Side-chain swaps in an antibody Fv modelled against UPF0102 protein MOMUL_16680

The target was the bacterial UPF0102 protein MOMUL_16680: MTMARRRRGQRGEAAAAAYLERYGYRLLARNYRCPLGEIDIIAADGEEVVFVEVRTRSSGTFGTPQESVDVRKQLRLRRLANYYLSRHGLSNRPCRFDVVAVWLDRQERVTEIEVIKGAF

The starting Fv, numbered sequentially along each chain, was: VH: EVQLVESGGGLVQPGRSLRLSCTASGFTLSDYPMDWVRQAPGKGLEWVAEIWREISSYHTEYAESVKGRFTISRDDSKSIVYLQMNSLRTEDTALYYCTRNNRFSDGGQYFQGMDVWGKGTTVTVSS VL: DIQMTQSPSSVSASVGDRVTITCRASQSVGTRLNWYQQKPGKAPKLLIYKASSLHSGVPSRFSGSGSGTDFTLTISSLQPEDFASYFCQQLYGFTLTFGGGTKVEME

Predicted starting complex, target first:
């Protein structure tokens, strides 16, 4: 079960990256790590630099409660975003935080993707 | 010269396996998602499988008709894409194309299109 | 899967004719719809991406239109080299399904 959970999370992140690219995002980084934390995907959507959190769920379950990114995590992600933008000379670019929800069936096939632009 | 060359087709009995190869030249394979598309004799085009790039952890998708039987993979260091075909059926008989799924910029967005195709390799599944 | 219904299945036409081919998706694909040309014995060739954008080297007599579920490929004045089969493809969904094709043949 622990290996299965890790595998599903990795598949969810891979699917999110592929589908963001299909929907017009340009991928800049995956699994970015710095002293302030980590983020699943960094991308561009036109002129905006987008910091993406991926959530993986099981298909066919009852609807999950809407989950928001908690305030402490939002603050860490904003600091991470400033660090990334400063380090890459992008501080004058607008930025955004998206959440991508990916639903997988028992065979780890994607059954649904939802992109929540500007989640916070 | 940008080129894709498929190989590994042949005549096989139902239930057997084949592995197709697609060799790319004239461009950096690792920059592109890659697809297999097949065409049965006298029929239209059928999308079979897609493999994405390293940044997408080589995410794969399959047509429903081949899920669980076919596996797409790539070796970017050798500039080769593979299609492992197991449990072959007569309805898998087709000319198999390898194709590059390119990205086109338009208004700050990217759109995809299969802009490079090989000549195909024939797979015949018959008793 | 998103089903692509293409019509007509064939059309007989003469050089100089205006030819219109339609493609309908079972659900909206936005503008993520491409057109391909395939001549007998040859691999397909990309004509149009994003519903209406001509691929490099494609003559201006080809045009595409539509969004959502209904799409059209038009050849404004058919040339001898345009007798071929034409396919639409959606690139929005999880699978990248093709329409059934339209054969444009000499009358």
């Amino acid at each position: 079960m622990t290996m299965a959970r890790r595998r599903r999370g990795q598949r969810g992140e891979a699917a999110a990256a592929a589908y963001l690219e299909r929907y017009g995002y340009r991928l800049l980084a995956r699994n970015y790590r710095c002293p302030l934390g980590e983020i699943d995907i960094i991308a561009a959507d036109g002129e905006e630099v987008v910091f993406v959190e991926v959530r993986t769920r099981s298909s066919g379950t009852f609807g999950t409660p809407q989950e928001s990114v908690d305030v402490r995590k939002q603050l860490r992600l904003r600091r991470l975003a400033n660090y990334y933008l400063s380090r890459h000379g992008l501080s004058n670019r607008p930025c955004r935080f998206d959440v991508v929800a990916v639903w997988l069936d028992r065979q780890e096939r994607v059954t649904e993707i939802e992109v929540i632009k500007g989640a916070f | 010269e940008v080129q894709l060359v498929e190989s590994g087709g042949g005549l096989v009995q139902p239930g057997r396996s084949l592995r197709l190869s697609c060799t790319a030249s004239g461009f950096t394979l690792s920059d592109y998602p890659m697809d297999w598309v097949r065409q049965a004799p006298g029929k239209g085009l059928e999308w079979v499988a897609e493999i994405w790039r390293e940044i997408s952890s080589y995410h794969t998708e399959y047509a429903e008709s081949v899920k669980g039987r076919f596996t797409i993979s790539r070796d970017d260091s050798k500039s080769i894409v593979y299609l492992q075909m197991n449990s072959l059926r007569t309805e898998d008989t087709a000319l198999y194309y390898c194709t590059r799924n390119n990205r086109f910029s338009d208004g700050g967005q990217y759109f995809q299109g299969m802009d490079v195709w090989g000549k195909g390799t024939t797979v015949t599944v018959s008793s | 899967d998103i089903q692509m219904t293409q019509s007509p299945s064939s059309v007989s036409a003469s050089v100089g004719d205006r030819v219109t081919i339609t493609c309908r998706a079972s659900q909206s694909v936005g503008t993520r719809l491409n057109w391909y040309q395939q001549k007998p014995g040859k691999a397909p060739k990309l004509l149009i991406y994003k519903a209406s954008s001509l691929h490099s080297g494609v003559p201006s007599r080809f045009s595409g239109s539509g969004s959502g579920t209904d799409f059209t490929l038009t050849i404004s004045s058919l040339q001898p080299e345009d007798f071929a089969s034409y396919f639409c493809q959606q690139l929005y969904g999880f699978t990248l399904t093709f329409g059934g094709g339209t054969k444009v043949e000499m009358e």

Every structure and binding outcome here was predicted from a model of the interface, not measured.

The first trial combined heavy-chain W52V/S56V with light-chain F94Y. Trp52 had packed against target Ala18, Glu21 and Arg22, Ser56 against target Ala17 and Ala18, and Phe94 against target Tyr19 and Val110 through Ile113. The variant came out far behind the baseline, the best design so far, in the prediction. It had no reliable pose, perhaps because valine left much of the tryptophan's space empty, though no swap was isolated.

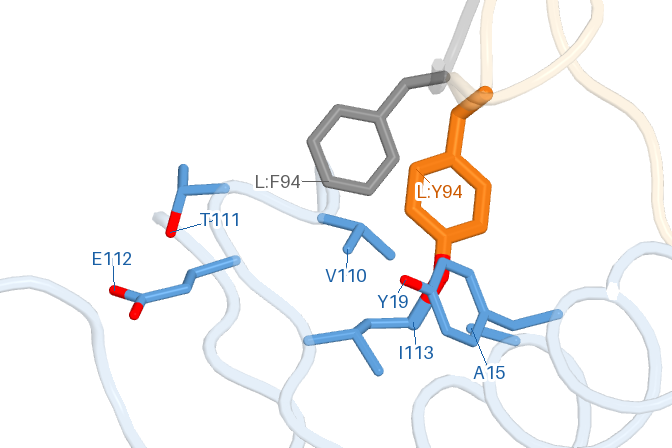
Light-chain F94Y near target Tyr19, Val110 and Ile113, with the old side chain gray, the new one orange and target residues blue. Here and below, any dashes link polar atoms that lie close in one sampled model; the text goes by what most predictions agree on, which may be fewer bonds.

The second trial made light-chain L96W, replacing a leucine that lay against target Arg22. The predicted loss was large, and the complex could not be placed with confidence. The indole ring was probably too bulky for the crowded space around that arginine.

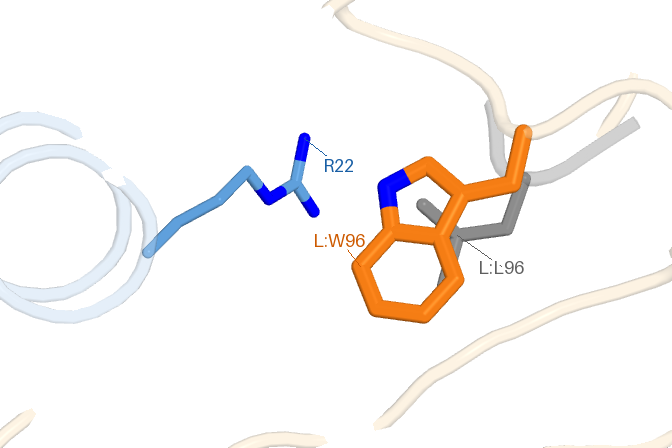
Light-chain L96W beside target Arg22.

In the third trial, heavy-chain W52Y/I55L accompanied light-chain L91D. Trp52 had covered target Ala18, Glu21 and Arg22, Ile55 had packed against target Leu27 with a backbone hydrogen bond to target Arg30, and Leu91 had grazed target Arg22. This design fell far behind in the prediction. Its pose was uncertain, so the cost of a possibly buried aspartate could not be separated from that of the other swaps.

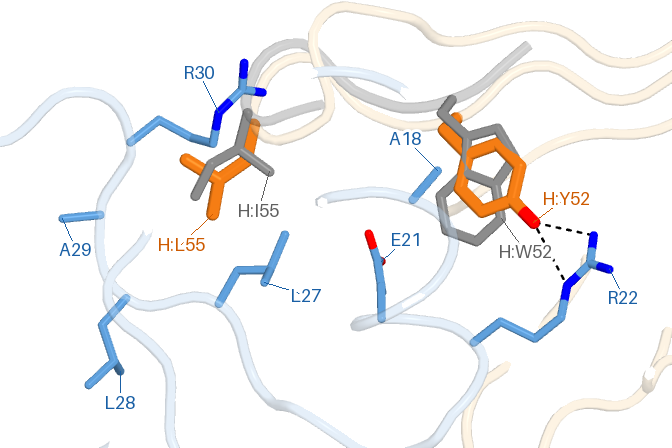
Heavy-chain W52Y/I55L with target Ala18, Glu21, Arg22, Leu27 and Arg30.

Heavy-chain Y110R came next, at a tyrosine resting on target Arg26. It brought a large predicted loss and no dependable pose. An aromatic ring can lie flat against an arginine, whereas a second positive charge was likely repelled.

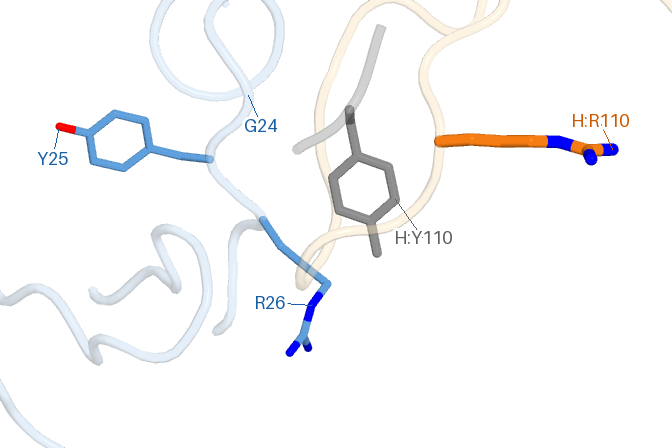
Heavy-chain Y110R, overlaid on the baseline pose, near target Gly24, Tyr25 and Arg26.

The fifth trial, heavy-chain R103N/Q109S/Q112E, altered CDR-H3. Arg103 had packed against target Glu21 and formed a salt bridge with it, while Gln109 and Gln112 had hydrogen-bonded to target Asp45 and Arg22, respectively. The prediction put the variant far behind. Disturbing several polar contacts together may have unsettled the loop, but there was no trustworthy pose to show it.

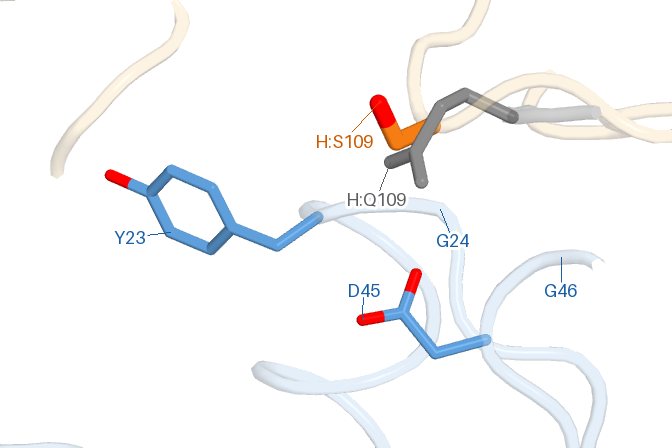
Heavy-chain Q109S near target Tyr23, Gly24, Asp45 and Gly46.

The sixth trial introduced heavy-chain S57I, where serine had hydrogen-bonded to target Arg30. A large predicted loss followed, with the binding mode unresolved. The isoleucine side chain cannot accept that bond, and its branched hydrocarbon probably sat poorly beside the charged arginine.

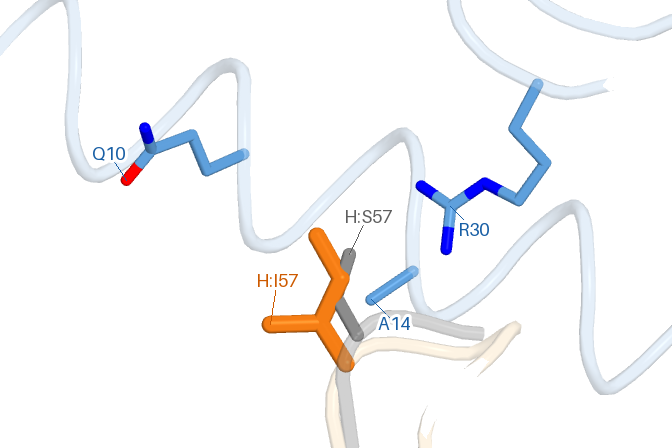
Heavy-chain S57I with target Gln10, Ala14 and Arg30.

The seventh trial changed the same partner of target Arg30 through heavy-chain S57E. It came out about level in the prediction and was not carried forward. Glu57 formed a salt bridge with Arg30 and packed against target Ala14, which heavy-chain His59 no longer did. These changes may have cancelled, and the position seemed to need an oxygen able to pair with the arginine.

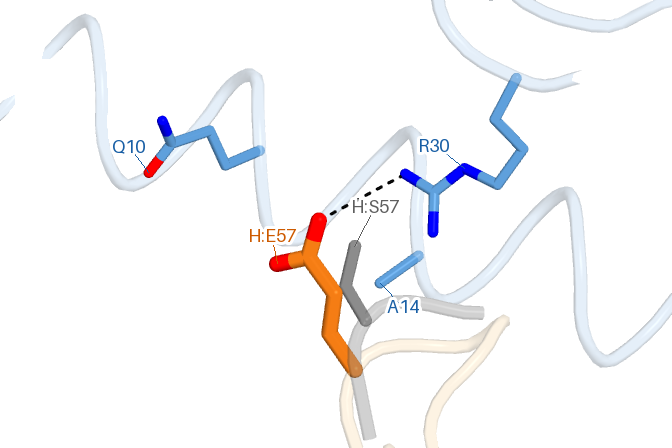
Heavy-chain S57E with target Gln10, Ala14 and Arg30.

The eighth trial joined heavy-chain I55M/Y110L to light-chain G93A. Ile55 had contacted target Leu27 and Arg30, Tyr110 had leaned on target Arg26, and Gly93 had made a backbone hydrogen bond to target Arg22. The design landed far behind in the prediction, without a credible pose. Altered packing or a methyl group crowding the light-chain loop could each have contributed.

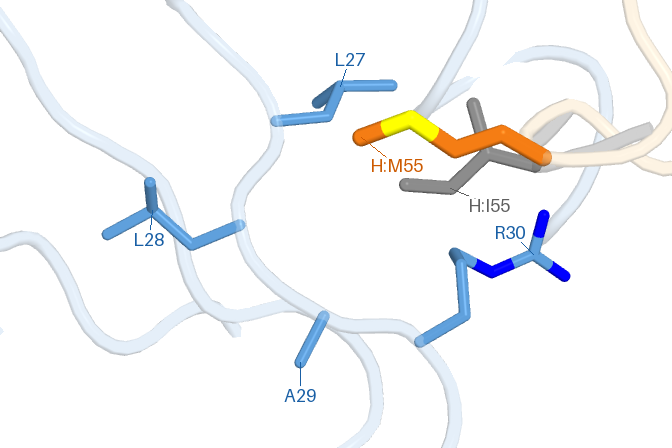
Heavy-chain I55M, overlaid on the baseline pose, beside target Leu27 through Arg30.

Light-chain G93D, the ninth trial, changed only the glycine whose backbone bonded to target Arg22. The result was a large predicted loss. No firm pose emerged, but this turn may have needed glycine's small size or flexibility more than it could use a negative charge near the arginine.

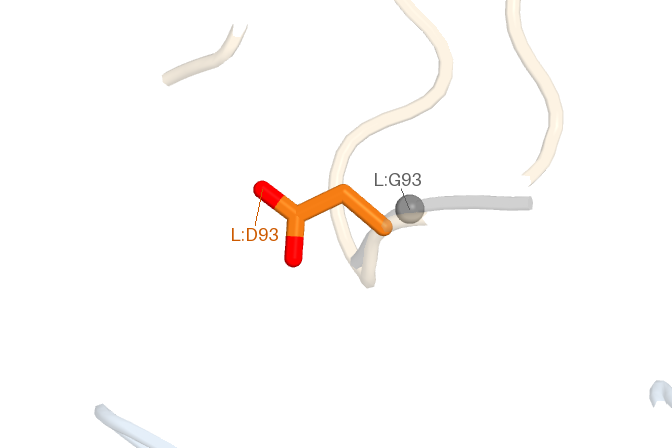
Light-chain G93D, with no target residue near enough to be drawn.

The tenth trial made heavy-chain G108Y at a glycine that only brushed target Gly24 and Gly46. It came out behind in the prediction. The tyrosine brushed the same residues just as lightly, so the contacts did not explain the loss.

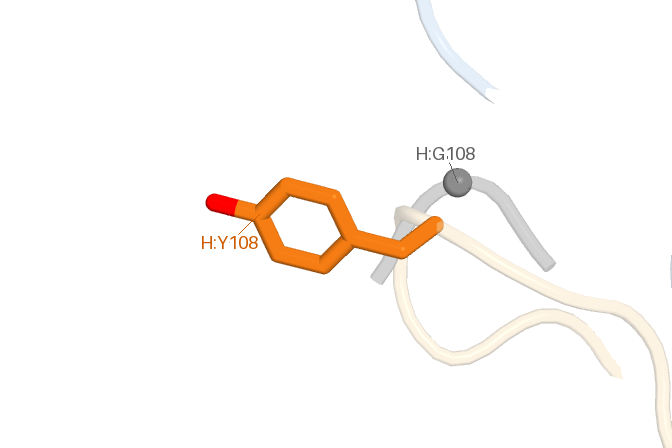
Heavy-chain G108Y, with no target residue near enough to be drawn.

The eleventh trial was heavy-chain I55D/S56R/H59V. Ile55 had met target Leu27 and Arg30, Ser56 had lain against target Ala17 and Ala18, and His59 against target Ala14, Ala15 and Ala18. Together the swaps gave a large predicted loss and left the pose in doubt. Charged side chains plausibly suited this surface of alanines and leucine poorly, although none was tested alone.

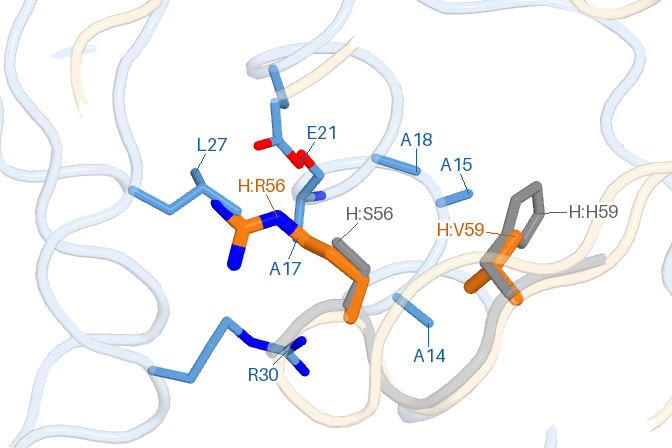
Heavy-chain S56R/H59V, overlaid on the baseline pose, near target Ala14, Ala15, Ala17 and Ala18.

In the twelfth trial, heavy-chain R53H/S56L/Q112D replaced an arginine salt-bridged to target Glu21, the serine against target Ala17 and Ala18, and a glutamine hydrogen-bonded to target Arg22. The variant trailed far behind in the prediction and could not be positioned reliably. Shorter side chains at 53 and 112 may have missed their partners, or leucine may have crowded the helix.

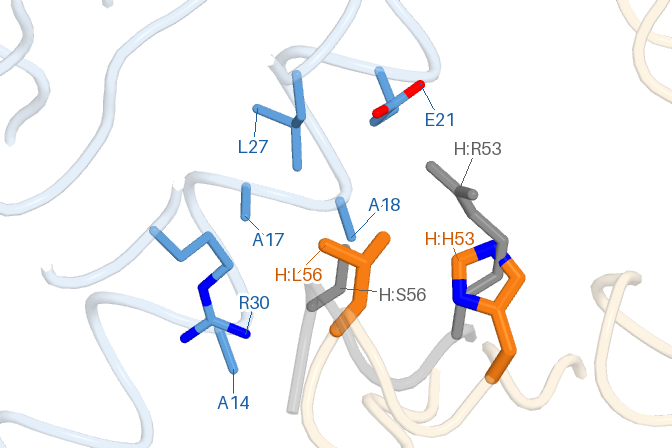
Heavy-chain R53H/S56L near target Ala17, Ala18, Glu21 and Leu27.

The thirteenth trial made heavy-chain W52F, at the tryptophan covering target Ala18, Glu21 and Arg22. It came out ahead in the prediction and replaced the starting design as the baseline. Phe52 kept the packing with Ala18 and Arg22 but gave up Glu21, and heavy-chain Gln112 now also packed against Arg22. A smaller, nonpolar ring probably let its neighbours settle around the arginine. Valine and tyrosine had been tried here only alongside other swaps, so their own effects remained unknown.

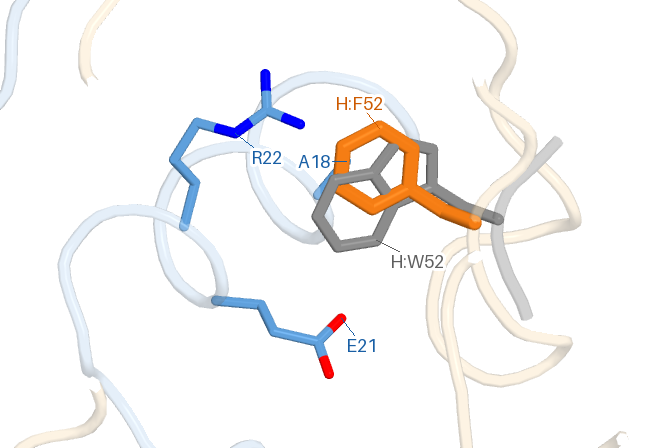
Heavy-chain W52F with target Ala18, Glu21 and Arg22.

On this baseline, the fourteenth trial added heavy-chain R53M/S57V and light-chain Y92E. Arg53 had paired with target Glu21, Ser57 had bonded to target Arg30, and Tyr92 had packed against target Tyr23. The predicted loss was large, with no convincing pose. Valine at 57 recalled the isoleucine of the sixth trial, but removing the salt bridge or the aromatic ring could also have mattered.

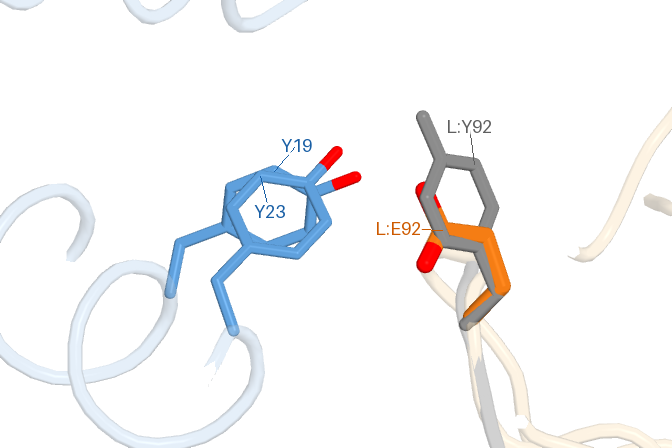
Light-chain Y92E, overlaid on the baseline pose, beside target Tyr19 and Tyr23.

The fifteenth trial isolated heavy-chain Q109S, shortening the glutamine that hydrogen-bonded to target Asp45. The prediction was essentially unchanged, and the baseline kept Gln109. Serine only skimmed target Gly24 and Asp45, suggesting that the bond contributed little and that the fifth trial's loss owed more to its other swaps.

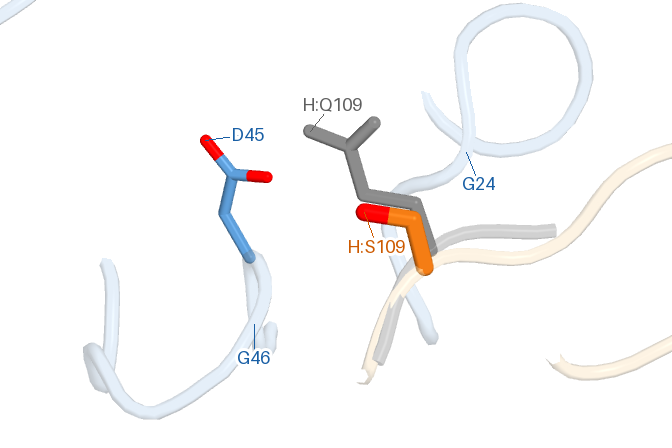
Heavy-chain Q109S near target Gly24, Asp45 and Gly46.

The sixteenth trial combined heavy-chain R103L/F111Y with light-chain Y92N. Arg103 had formed a salt bridge with target Glu21, Phe111 had made no consistent target contact, and Tyr92 had rested on target Tyr23. The result was a large predicted gain, and all three swaps entered the baseline. Leu103 packed against Glu21, Tyr111 still lacked a stable contact, and Asn92 both packed against Tyr23 and hydrogen-bonded to it.

Nearby, light-chain Gly93 gained a backbone hydrogen bond to target Tyr23, light-chain Phe94 gained target Ala18 while losing target Glu112, and light-chain Leu96 stopped packing against target Arg22. The light-chain loop may have seated better on the helix, but no single swap could be credited.

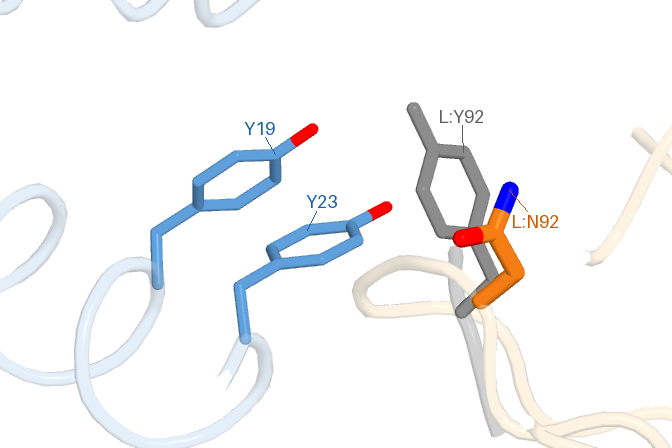
Light-chain Y92N beside target Tyr19 and Tyr23.

The best design overall carried heavy-chain W52F/R103L/F111Y and light-chain Y92N. It came out far ahead of the start in the prediction, with a confidently modelled interface.

Its sequence was: VH: EVQLVESGGGLVQPGRSLRLSCTASGFTLSDYPMDWVRQAPGKGLEWVAEIFREISSYHTEYAESVKGRFTISRDDSKSIVYLQMNSLRTEDTALYYCTRNNLFSDGGQYYQGMDVWGKGTTVTVSS VL: DIQMTQSPSSVSASVGDRVTITCRASQSVGTRLNWYQQKPGKAPKLLIYKASSLHSGVPSRFSGSGSGTDFTLTISSLQPEDFASYFCQQLNGFTLTFGGGTKVEME

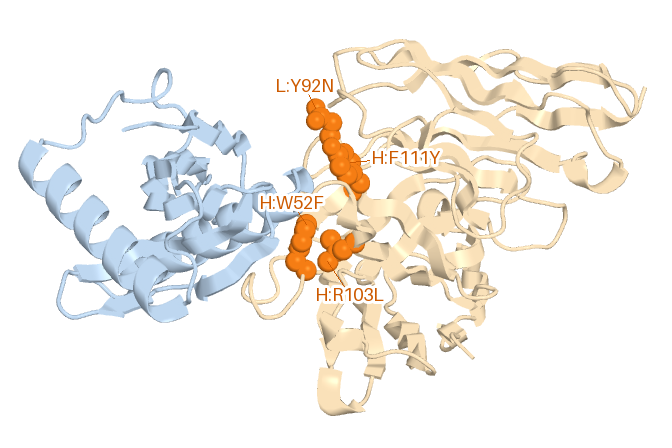
The final complex, with the target pale blue, the Fv pale orange and the side chains that differ from the start as orange spheres.

Overall, the predictions favored a binder fitted closely to the target helix from Ala14 to Tyr23. Its alanine-rich face was covered by heavy-chain Phe52, the small Ser56 and His59, with phenylalanine preferred to tryptophan at 52. Target Arg22 was held by heavy-chain Glu50 and Gln112 and the backbone of light-chain Gly93. Target Glu21 kept its salt bridge to heavy-chain Arg53 while accepting a nonpolar neighbour at heavy-chain 103, and target Tyr23 took hydrogen bonds and packing from light-chain Arg32 and Asn92.

Around that core, the favored design placed hydrophobic or aromatic side chains at heavy-chain 55 against target Leu27, heavy-chain 110 against target Arg26, and light-chain 94 against target Tyr19, Val110 and Ile113. Heavy-chain 57 suited serine or glutamate facing target Arg30, and heavy-chain 109 tolerated shortening. Single swaps argued against a branched hydrocarbon at heavy-chain 57, a positive charge at heavy-chain 110, aspartate at light-chain 93, and bulky rings at light-chain 96 or heavy-chain 108.